Mutations in a minibinder against a LexA family regulator

The target is a LexA family transcriptional regulator from Hyphomicrobiales.

Target sequence: MLEEVLRRINERLEIVGLSESAAAKRAGLSADAIRNMRREVERGNTERGASIRTLSKLAPVLETTAEYLLSGIGEGETGWSTVKGVGYIGAGAQIEPEFEQVPPEGLFTVDVPFAVPEDVIALGVKGDSMMPRYDDGDVILVYREAQRAPESLLGEEVAVRTASGHRYLKRLMRGASKRHFNLESWNARTIEDVELEWIGEIYLTVRAGQIRRIEAKERAAASRRRAKLEAETAGMSELPLEDRKVS

Starting binder sequence: MTRAEEFRRFLAALVDELEIRFDGGRWIFVLGYEFSPRNFRHLLESIVASPAYRSLMSRETIERLLRAAREPNRDGEFDRAIRELERLLREA

Modelled complex:
Amino acid sequence: MLEEVLRRINERLEIVGLSESAAAKRAGLSADAIRNMRREVERGNTERGASIRTLSKLAPVLETTAEYLLSGIGEGETGWSTVKGVGYIGAGAQIEPEFEQVPPEGLFTVDVPFAVPEDVIALGVKGDSMMPRYDDGDVILVYREAQRAPESLLGEEVAVRTASGHRYLKRLMRGASKRHFNLESWNARTIEDVELEWIGEIYLTVRAGQIRRIEAKERAAASRRRAKLEAETAGMSELPLEDRKVS
Amino acid sequence: MTRAEEFRRFLAALVDELEIRFDGGRWIFVLGYEFSPRNFRHLLESIVASPAYRSLMSRETIERLLRAAREPNRDGEFDRAIRELERLLREA
């Protein structure tokens, strides 16, 4: 919706330190291009889309992408990124091929407070054979397209899709055959000599349990600060009446 | 919390709460996010390359990031990020 597009444009303007008119001019647009969008929103025309041509010209000036401005997916404002979750991956039991029925909008999203590469996707971790490195419920962010040759990933933990269509999170090792690999687990038997359709290098792991624990500690600390402030305010309100109205 | 406030919190944690773990390899852990050294280097380079991030960083934040990049730097992995942070500090 145009309202959301405009919001992202305005937030990017603040970040890069440009006025609406300066950004529009640098983009090779009418100086009023962004103001006209704002007027359309003010008139209630929020269901009209901004032209992809206009957003493509603005995006470099705003140091972002047309896709982010249009949809909010990818490189985020102020360094935030939203990553599409496209399925689950087995750290223990294999994940059945029906993951291929992921809807176009994805299964979930992951917001991170920093930029991630644009071709990164998210996969939810299932199972415990890679504990303590990966817990059930963790999320891995992986490159969709190869960044390095498979040889440079030997010994590393990777997401893979086998030729049979099954998805695993395992340590990549050389197999007996030239084009085959062994998939090692921390807590399970090695899957030997498999042919891989895809190898996804992990960008980062989101340790969901650790995040929840950190957030719980911060909520508890904020609650204690609020209670302390309220107690201090209540104590001030309870100043002796002799000093103010009773003698 | 605003997105800018969350980003500044993450930057602060890079200095105050960065943890290096040795659990089948060297791992860098910040606020529940876990990186290999290679990917942490990419994150730092991303931070220093983006004017949007730089507009949110005080001189103090740049100094703290510089220290955080030096601590895990074992064989020059972060030299490029360190040079860029040093440049930003001179300009601040």
């Amino acid at each position: 919706m145009l309202e959301e597009v405009l919001r992202r444009i305005n937030e990017r303007l603040e970040i890069v330190g440009l006025s609406e008119s300066a950004a529009a001019k640098r983009a090779g647009l009418s100086a009023d291009a962004i103001r006209n969008m704002r007027r359309e929103v003010e008139r209630g025309n929020t269901e009209r889309g901004a032209s992809i041509r206009t957003l493509s010209k603005l995006a470099p000036v705003l140091e972002t992408t047309a896709e982010y401005l249009l949809s909010g997916i990818g490189e985020g404002e102020t360094g935030w990124s939203t990553v599409k979750g496209v399925g689950y991956i087995g750290a223990g039991a294999q994940i059945e091929p029906e993951f291929e029925q992921v809807p176009p909008e994805g299964l979930f999203t992951v917001d991170v407070p920093f930029a991630v590469p644009e071709d990164v996707i998210a996969l939810g971790v299932k199972g415990d054979s890679m504990m303590p490195r990966y817990d059930d419920g963790d999320v891995i962010l992986v490159y969709r397209e190869a960044q390095r040759a498979p040889e440079s990933l030997l010994g590393e933990e990777v997401a893979v899709r086998t030729a049979s269509g099954h998805r695993y999170l395992k340590r990549l090792m050389r197999g007996a055959s030239k084009r085959h690999f062994n998939l090692e687990s921390w807590n399970a038997r090695t899957i030997e000599d498999v042919e891989l359709e895809w190898i996804g290098e992990i960008y980062l792991t989101v340790r969901a349990g650790q995040i929840r624990r950190i957030e719980a500690k911060e909520r508890a600390a904020a609650s204690r600060r609020r209670a302390k402030l309220e107690a201090e305010t209540a104590g001030m309100s309870e100043l002796p009446l002799e000093d103010r109205k009773v003698s | 919390m605003t997105r800018a406030e969350e980003f500044r919190r993450f930057l602060a944690a890079l200095v105050d709460e960065l943890e290096i773990r040795f659990d089948g390899g060297r791992w860098i852990f910040v606020l529940g996010y876990e990186f290999s050294p290679r990917n942490f280097r990419h994150l730092l380079e991303s931070i220093v390359a983006s004017p949007a991030y730089r507009s949110l960083m005080s001189r103090e934040t740049i100094e703290r990031l510089l220290r955080a990049a030096r601590e895990p730097n074992r064989d020059g992995e972060f030299d490029r990020a360190i040079r860029e942070l040093e440049r930003l500090l001179r300009e601040a």

All structures and binding outcomes here are computed predictions, with no experimental measurements behind them.

The first variant is Glu6→Asp/Ser55→Lys. Binder Glu6, in helix 1, rests against target Trp80, while binder Ser55, in helix 3, has no lasting contact. Under these mutations, predicted affinity goes down sharply, and the starting design remains the parent. No reliable bound pose emerges. The shorter Asp may fail to reach Trp80, but the added Lys could also contribute.

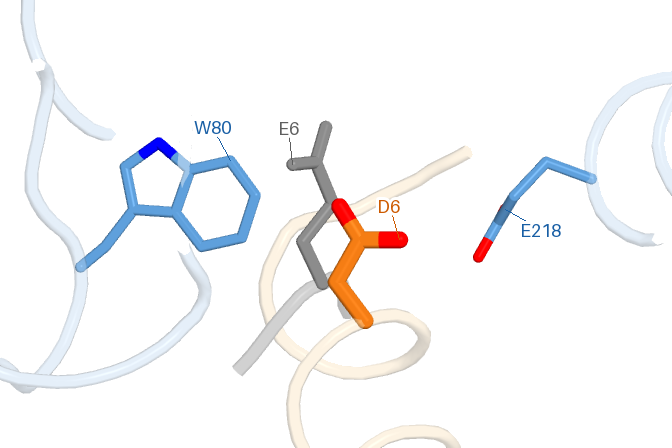
Binder Glu6→Asp, with the old side chain in gray, the new one in orange, and target Trp80 and Glu218 in blue. Only one of the repeated predictions is pictured each time, with dashes for its possible hydrogen bonds; only those that persist from model to model count as bonds in the text.

Arg3→Leu/Leu56→Glu changes helices 1 and 3. Binder Arg3 lies against target Glu77 and Trp80, forming a salt bridge to the former and a backbone hydrogen bond to the latter; binder Leu56 makes no regular contact. With the pair in place, the binder appears to fall far short of the parent and cannot be placed with confidence. Leu cannot keep the salt bridge, and Glu56 might disturb the binder's own packing.

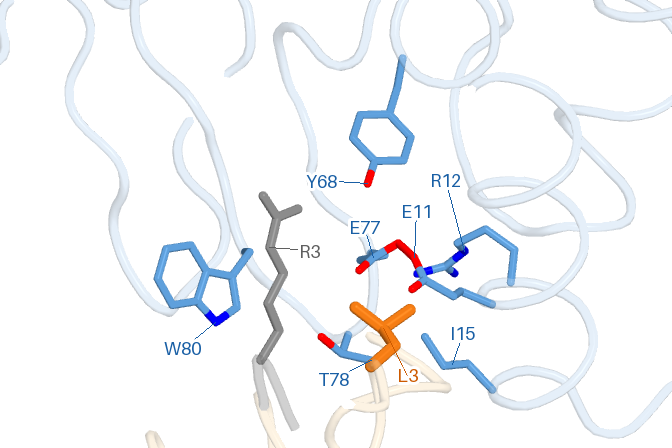
Binder Arg3→Leu, overlaid on the parent's pose near target Glu77 and Trp80.

Arg3→Val/Arg38→Lys changes the same helix 1 arginine along with one in helix 2. Binder Arg38 forms a salt bridge with target Glu201 and touches the similarly charged target Arg148. This variant should bind far less avidly than the parent. Its pose is uncertain. Lys preserves the charge at 38, which casts suspicion on position 3, although the lysine's shorter reach may matter too.

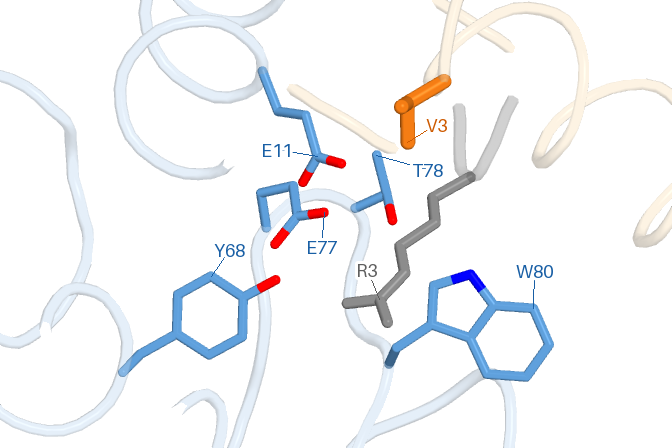
Binder Arg3→Val beside target Glu77, Thr78 and Trp80.

Glu6→Val/Tyr33→Met/Arg38→Ile revisits the contacts with target Trp80 and Glu201 and extends to strand 2. There, binder Tyr33 sits on a hydrophobic patch of target Val112, Pro113, Phe114, Val206 and Ile211. Modelled affinity drops steeply, and no dependable complex results. Losing both an aromatic ring and a salt bridge is a plausible cause, but the effects cannot be separated.

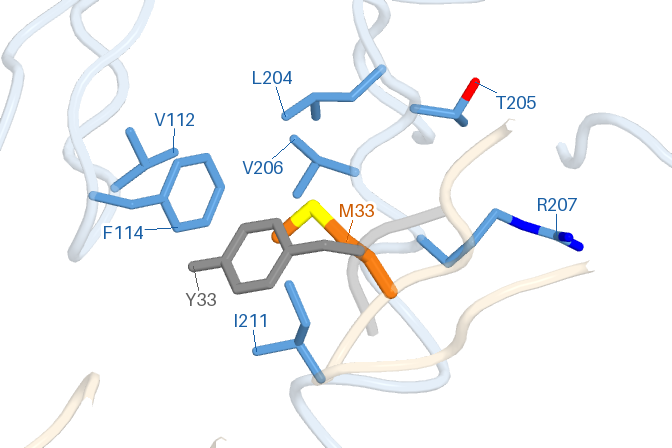
Binder Tyr33→Met, overlaid on the parent's pose among target Val112, Phe114, Val206 and Ile211.

Phe35→Leu/Leu43→Glu alters binder residues in strand 2 and helix 2 that both touch target Phe114; Phe35 also meets target Leu204. In the prediction, this variant badly underperforms the parent and finds no convincing pose. Shrinking one hydrophobic side chain and charging another probably leaves this nonpolar surface poorly covered.

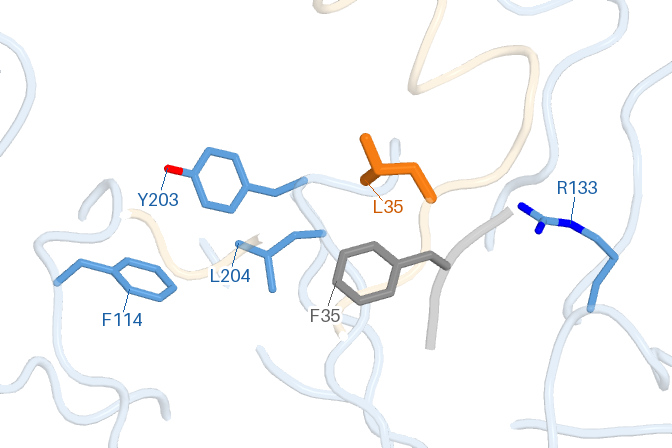
Binder Phe35→Leu next to target Phe114 and Leu204.

Gly24→Tyr/Tyr33→Phe enlarges a binder loop residue with no lasting contact and removes the hydroxyl from the ring on the hydrophobic patch. The variant is expected to bind more avidly than the parent and replaces it. Binder Phe33 keeps target Val112, Pro113, Phe114 and Val206 and trades Ile211 for Gln210. A less polar ring may suit the patch, though binder Tyr24, also without a lasting contact, could act through the fold.

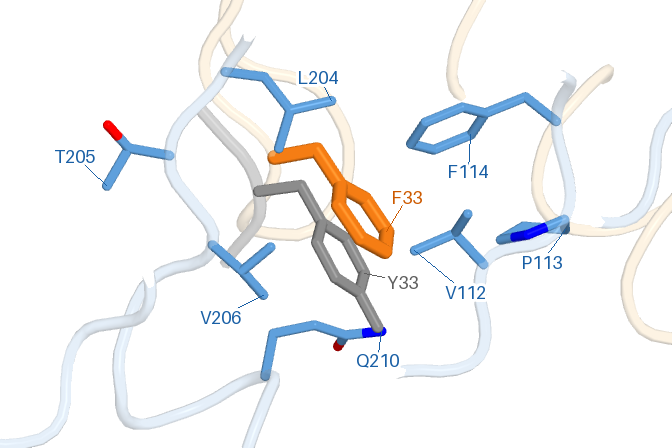
Binder Tyr33→Phe among target Val112, Pro113, Phe114, Val206 and Gln210.

In Phe29→Arg/Leu43→Ile, the strand 1 phenylalanine has no regular target partner, and the helix 2 leucine touches target Phe114. Under these mutations, computed affinity goes up, and both are carried forward. Binder Ile43 now meets target Tyr203 as well as Phe114, which may explain the gain. Binder Arg29 ends up near the positive target Arg207, a pairing that offers no obvious benefit.

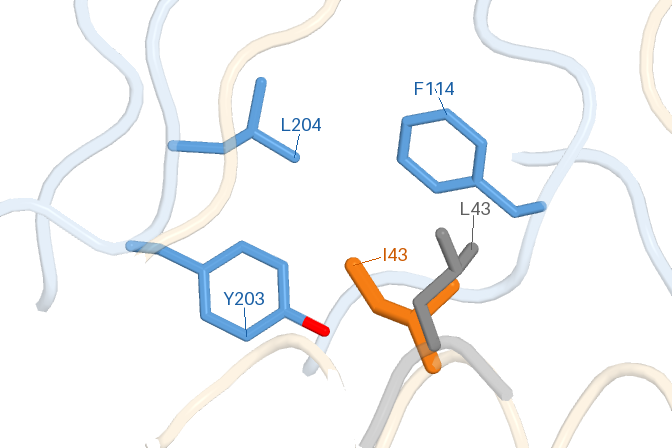
Binder Leu43→Ile with target Phe114, Tyr203 and Leu204.

Asn39→Ser/Tyr53→Arg changes helices 2 and 3. Binder Asn39 leans on target Tyr203 and hydrogen bonds to target Tyr143 and the backbone of Ile202 and Tyr203. Binder Tyr53 touches target Pro113 and bonds to its backbone. With both mutations in place, the modelled binder underperforms the parent, so neither is kept.

Binder Ser39 holds on to Tyr203 alone. Binder Arg53 forms a salt bridge with target Glu75, bonds to the target Gly79 backbone and touches Gly79, Phe114 and Ala115. The pose shifts: binder Arg3 gains bonds to target Trp80 and Asp111, but binder Phe7 leaves target Gly79 and Trp80. The new contacts seemingly do not repay the losses.

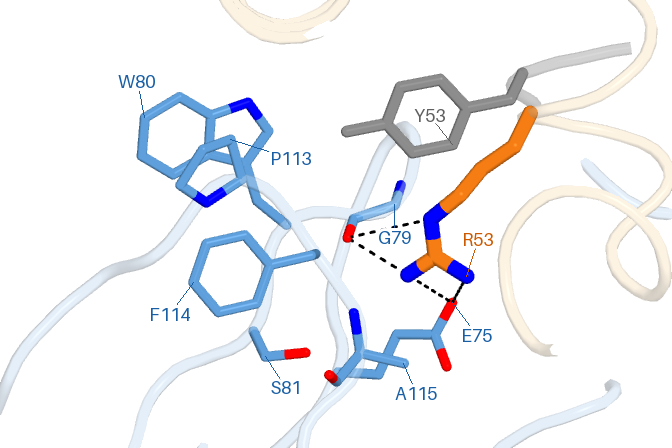
Binder Tyr53→Arg near target Glu75, Gly79, Pro113, Phe114 and Ala115.

Gly32→Asp/Glu45→Arg/Tyr53→Arg again replaces the tyrosine at target Pro113. Binder Gly32, in a loop, pairs backbone to backbone with target Arg207, and binder Glu45, in helix 2, has no lasting contact. This variant should bind much less avidly than the parent. Without a trustworthy pose, the contacts cannot show which mutation is responsible.

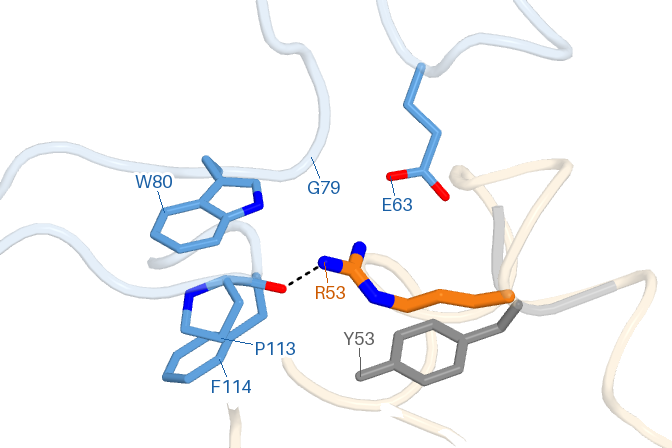
Binder Tyr53→Arg with target Gly79, Trp80, Pro113 and Phe114.

Phe10→Val/Glu34→Gln affects helix 1 and strand 2. Binder Phe10 covers target Pro113 and Phe114, while binder Glu34 pairs with the backbone of target Thr205 and forms a salt bridge with target Arg207. Predicted affinity falls a long way, and the pose is unresolved. Gln could retain the backbone bond, so the lost charge or the lost ring is the likelier cause.

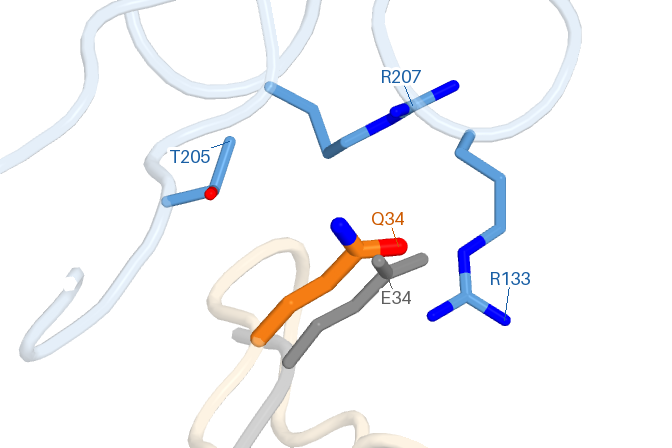
Binder Glu34→Gln beside target Arg133, Thr205 and Arg207.

Next is Arg3→Glu/Phe7→Glu/Ser46→Glu. In helix 1, binder Arg3 touches target Trp80, and binder Phe7 lies on target Gly79, Trp80 and Pro113; in helix 2, binder Ser46 only grazes target Ala115. The variant appears to trail the parent by a wide margin, with no clear predicted pose. Carboxylates are probably poor replacements for the side chains around Trp80.

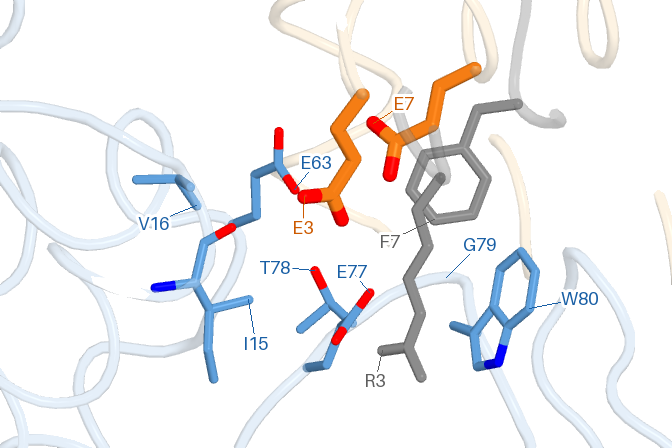
Binder Arg3→Glu/Phe7→Glu, overlaid on the parent's pose near target Glu77, Gly79 and Trp80.

Phe10→Gln/Ala52→Arg replaces the ring over target Pro113 and Phe114, together with a helix 3 alanine that has no regular contact. This variant is expected to bind far less avidly than the parent. Binder Gln10 disengages, and the binder moves. Its Arg52 gains a salt bridge to target Glu77 and contact with target Trp80, which binder Arg3 and Glu6 both abandon. Together with the Val variant, this suggests that position 10 needs a large hydrophobic side chain.

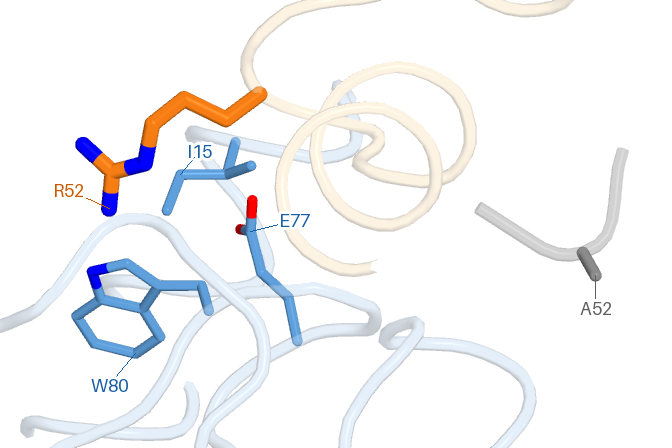
Binder Ala52→Arg near target Glu77 and Trp80, with the parent overlaid on the variant's pose.

Gly32→Asp/Asn39→Ser/Ile47→Val changes the glycine paired with target Arg207, the asparagine at target Tyr203, and a helix 2 isoleucine without a lasting contact. Under these mutations, predicted affinity rises, and the variant becomes the parent. Binder Asp32 keeps the backbone bond and adds contact with target Gln210, a possible source of the gain. Binder Ser39 again engages only Tyr203, and binder Val47 gains no partner. Asp32 and Ser39 each fared poorly alongside Arg53, which points toward the arginine in those earlier losses.

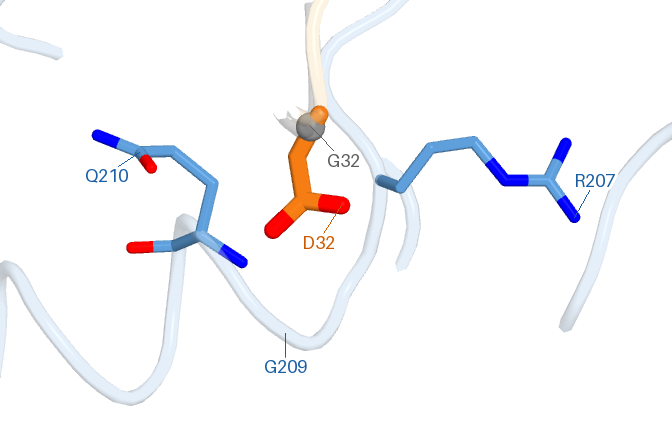
Binder Gly32→Asp next to target Arg207, Gly209 and Gln210.

Tyr53→Arg/Glu84→Arg replaces the tyrosine bonded to the target Pro113 backbone and a helix 5 glutamate with no regular contact. With the pair in place, the modelled binder greatly underperforms the parent. Binder Arg53 keeps that bond and touches target Gly79, but the pose changes and binder Phe7 again loses target Gly79 and Trp80. The arginine may be displacing helix 1.

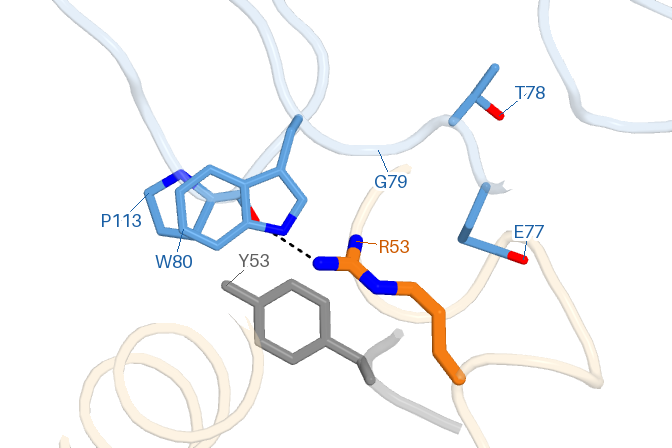
Binder Tyr53→Arg near target Gly79, Trp80 and Pro113, with the parent overlaid on the variant's pose.

Phe35→Ala/Tyr53→Arg combines the same helix 3 mutation with removal of the strand 2 ring on target Phe114 and Leu204. This variant should bind far less avidly than the parent, and it yields no credible pose. Ala probably leaves a hydrophobic gap, though Arg53 may share the blame.

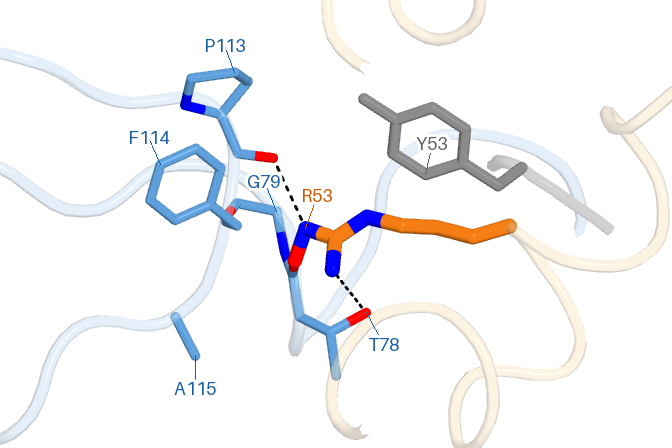
Binder Tyr53→Arg among target Gly79, Pro113, Phe114 and Ala115.

The best design carries Gly24→Tyr/Phe29→Arg/Gly32→Asp/Tyr33→Phe/Asn39→Ser/Leu43→Ile/Ile47→Val. It is predicted to bind far better than the starting design, with a confidently modelled interface.

Final binder sequence: MTRAEEFRRFLAALVDELEIRFDYGRWIRVLDFEFSPRSFRHILESVVASPAYRSLMSRETIERLLRAAREPNRDGEFDRAIRELERLLREA

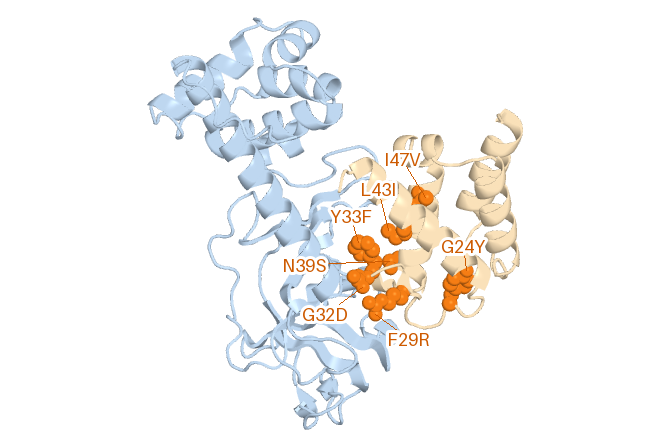
The final complex, with the target in pale blue, the binder in pale orange and the mutated side chains as orange spheres.

The predictions favor a binder that covers target Pro113, Phe114 and their neighbours with hydrophobic side chains: Phe at binder positions 10, 33 and 35, and Ile at 43. They also favor keeping binder Arg3, Glu6 and Phe7 against target Trp80. Around this core, binder positions 32 and 34 pair with the backbone of target Arg207 and Thr205, binder Glu34 and Arg38 form salt bridges with target Arg207 and Glu201, and binder Ser39 and Tyr53 hydrogen bond to the backbone of target Tyr203 and Pro113.

The predictions disfavor shrinking the core rings, making core positions polar or charged, and putting Arg at binder position 53. New salt bridges do not appear to compensate when helix 1 loses packing on target Trp80. Because every variant combines mutations, these preferences for individual positions remain inferences.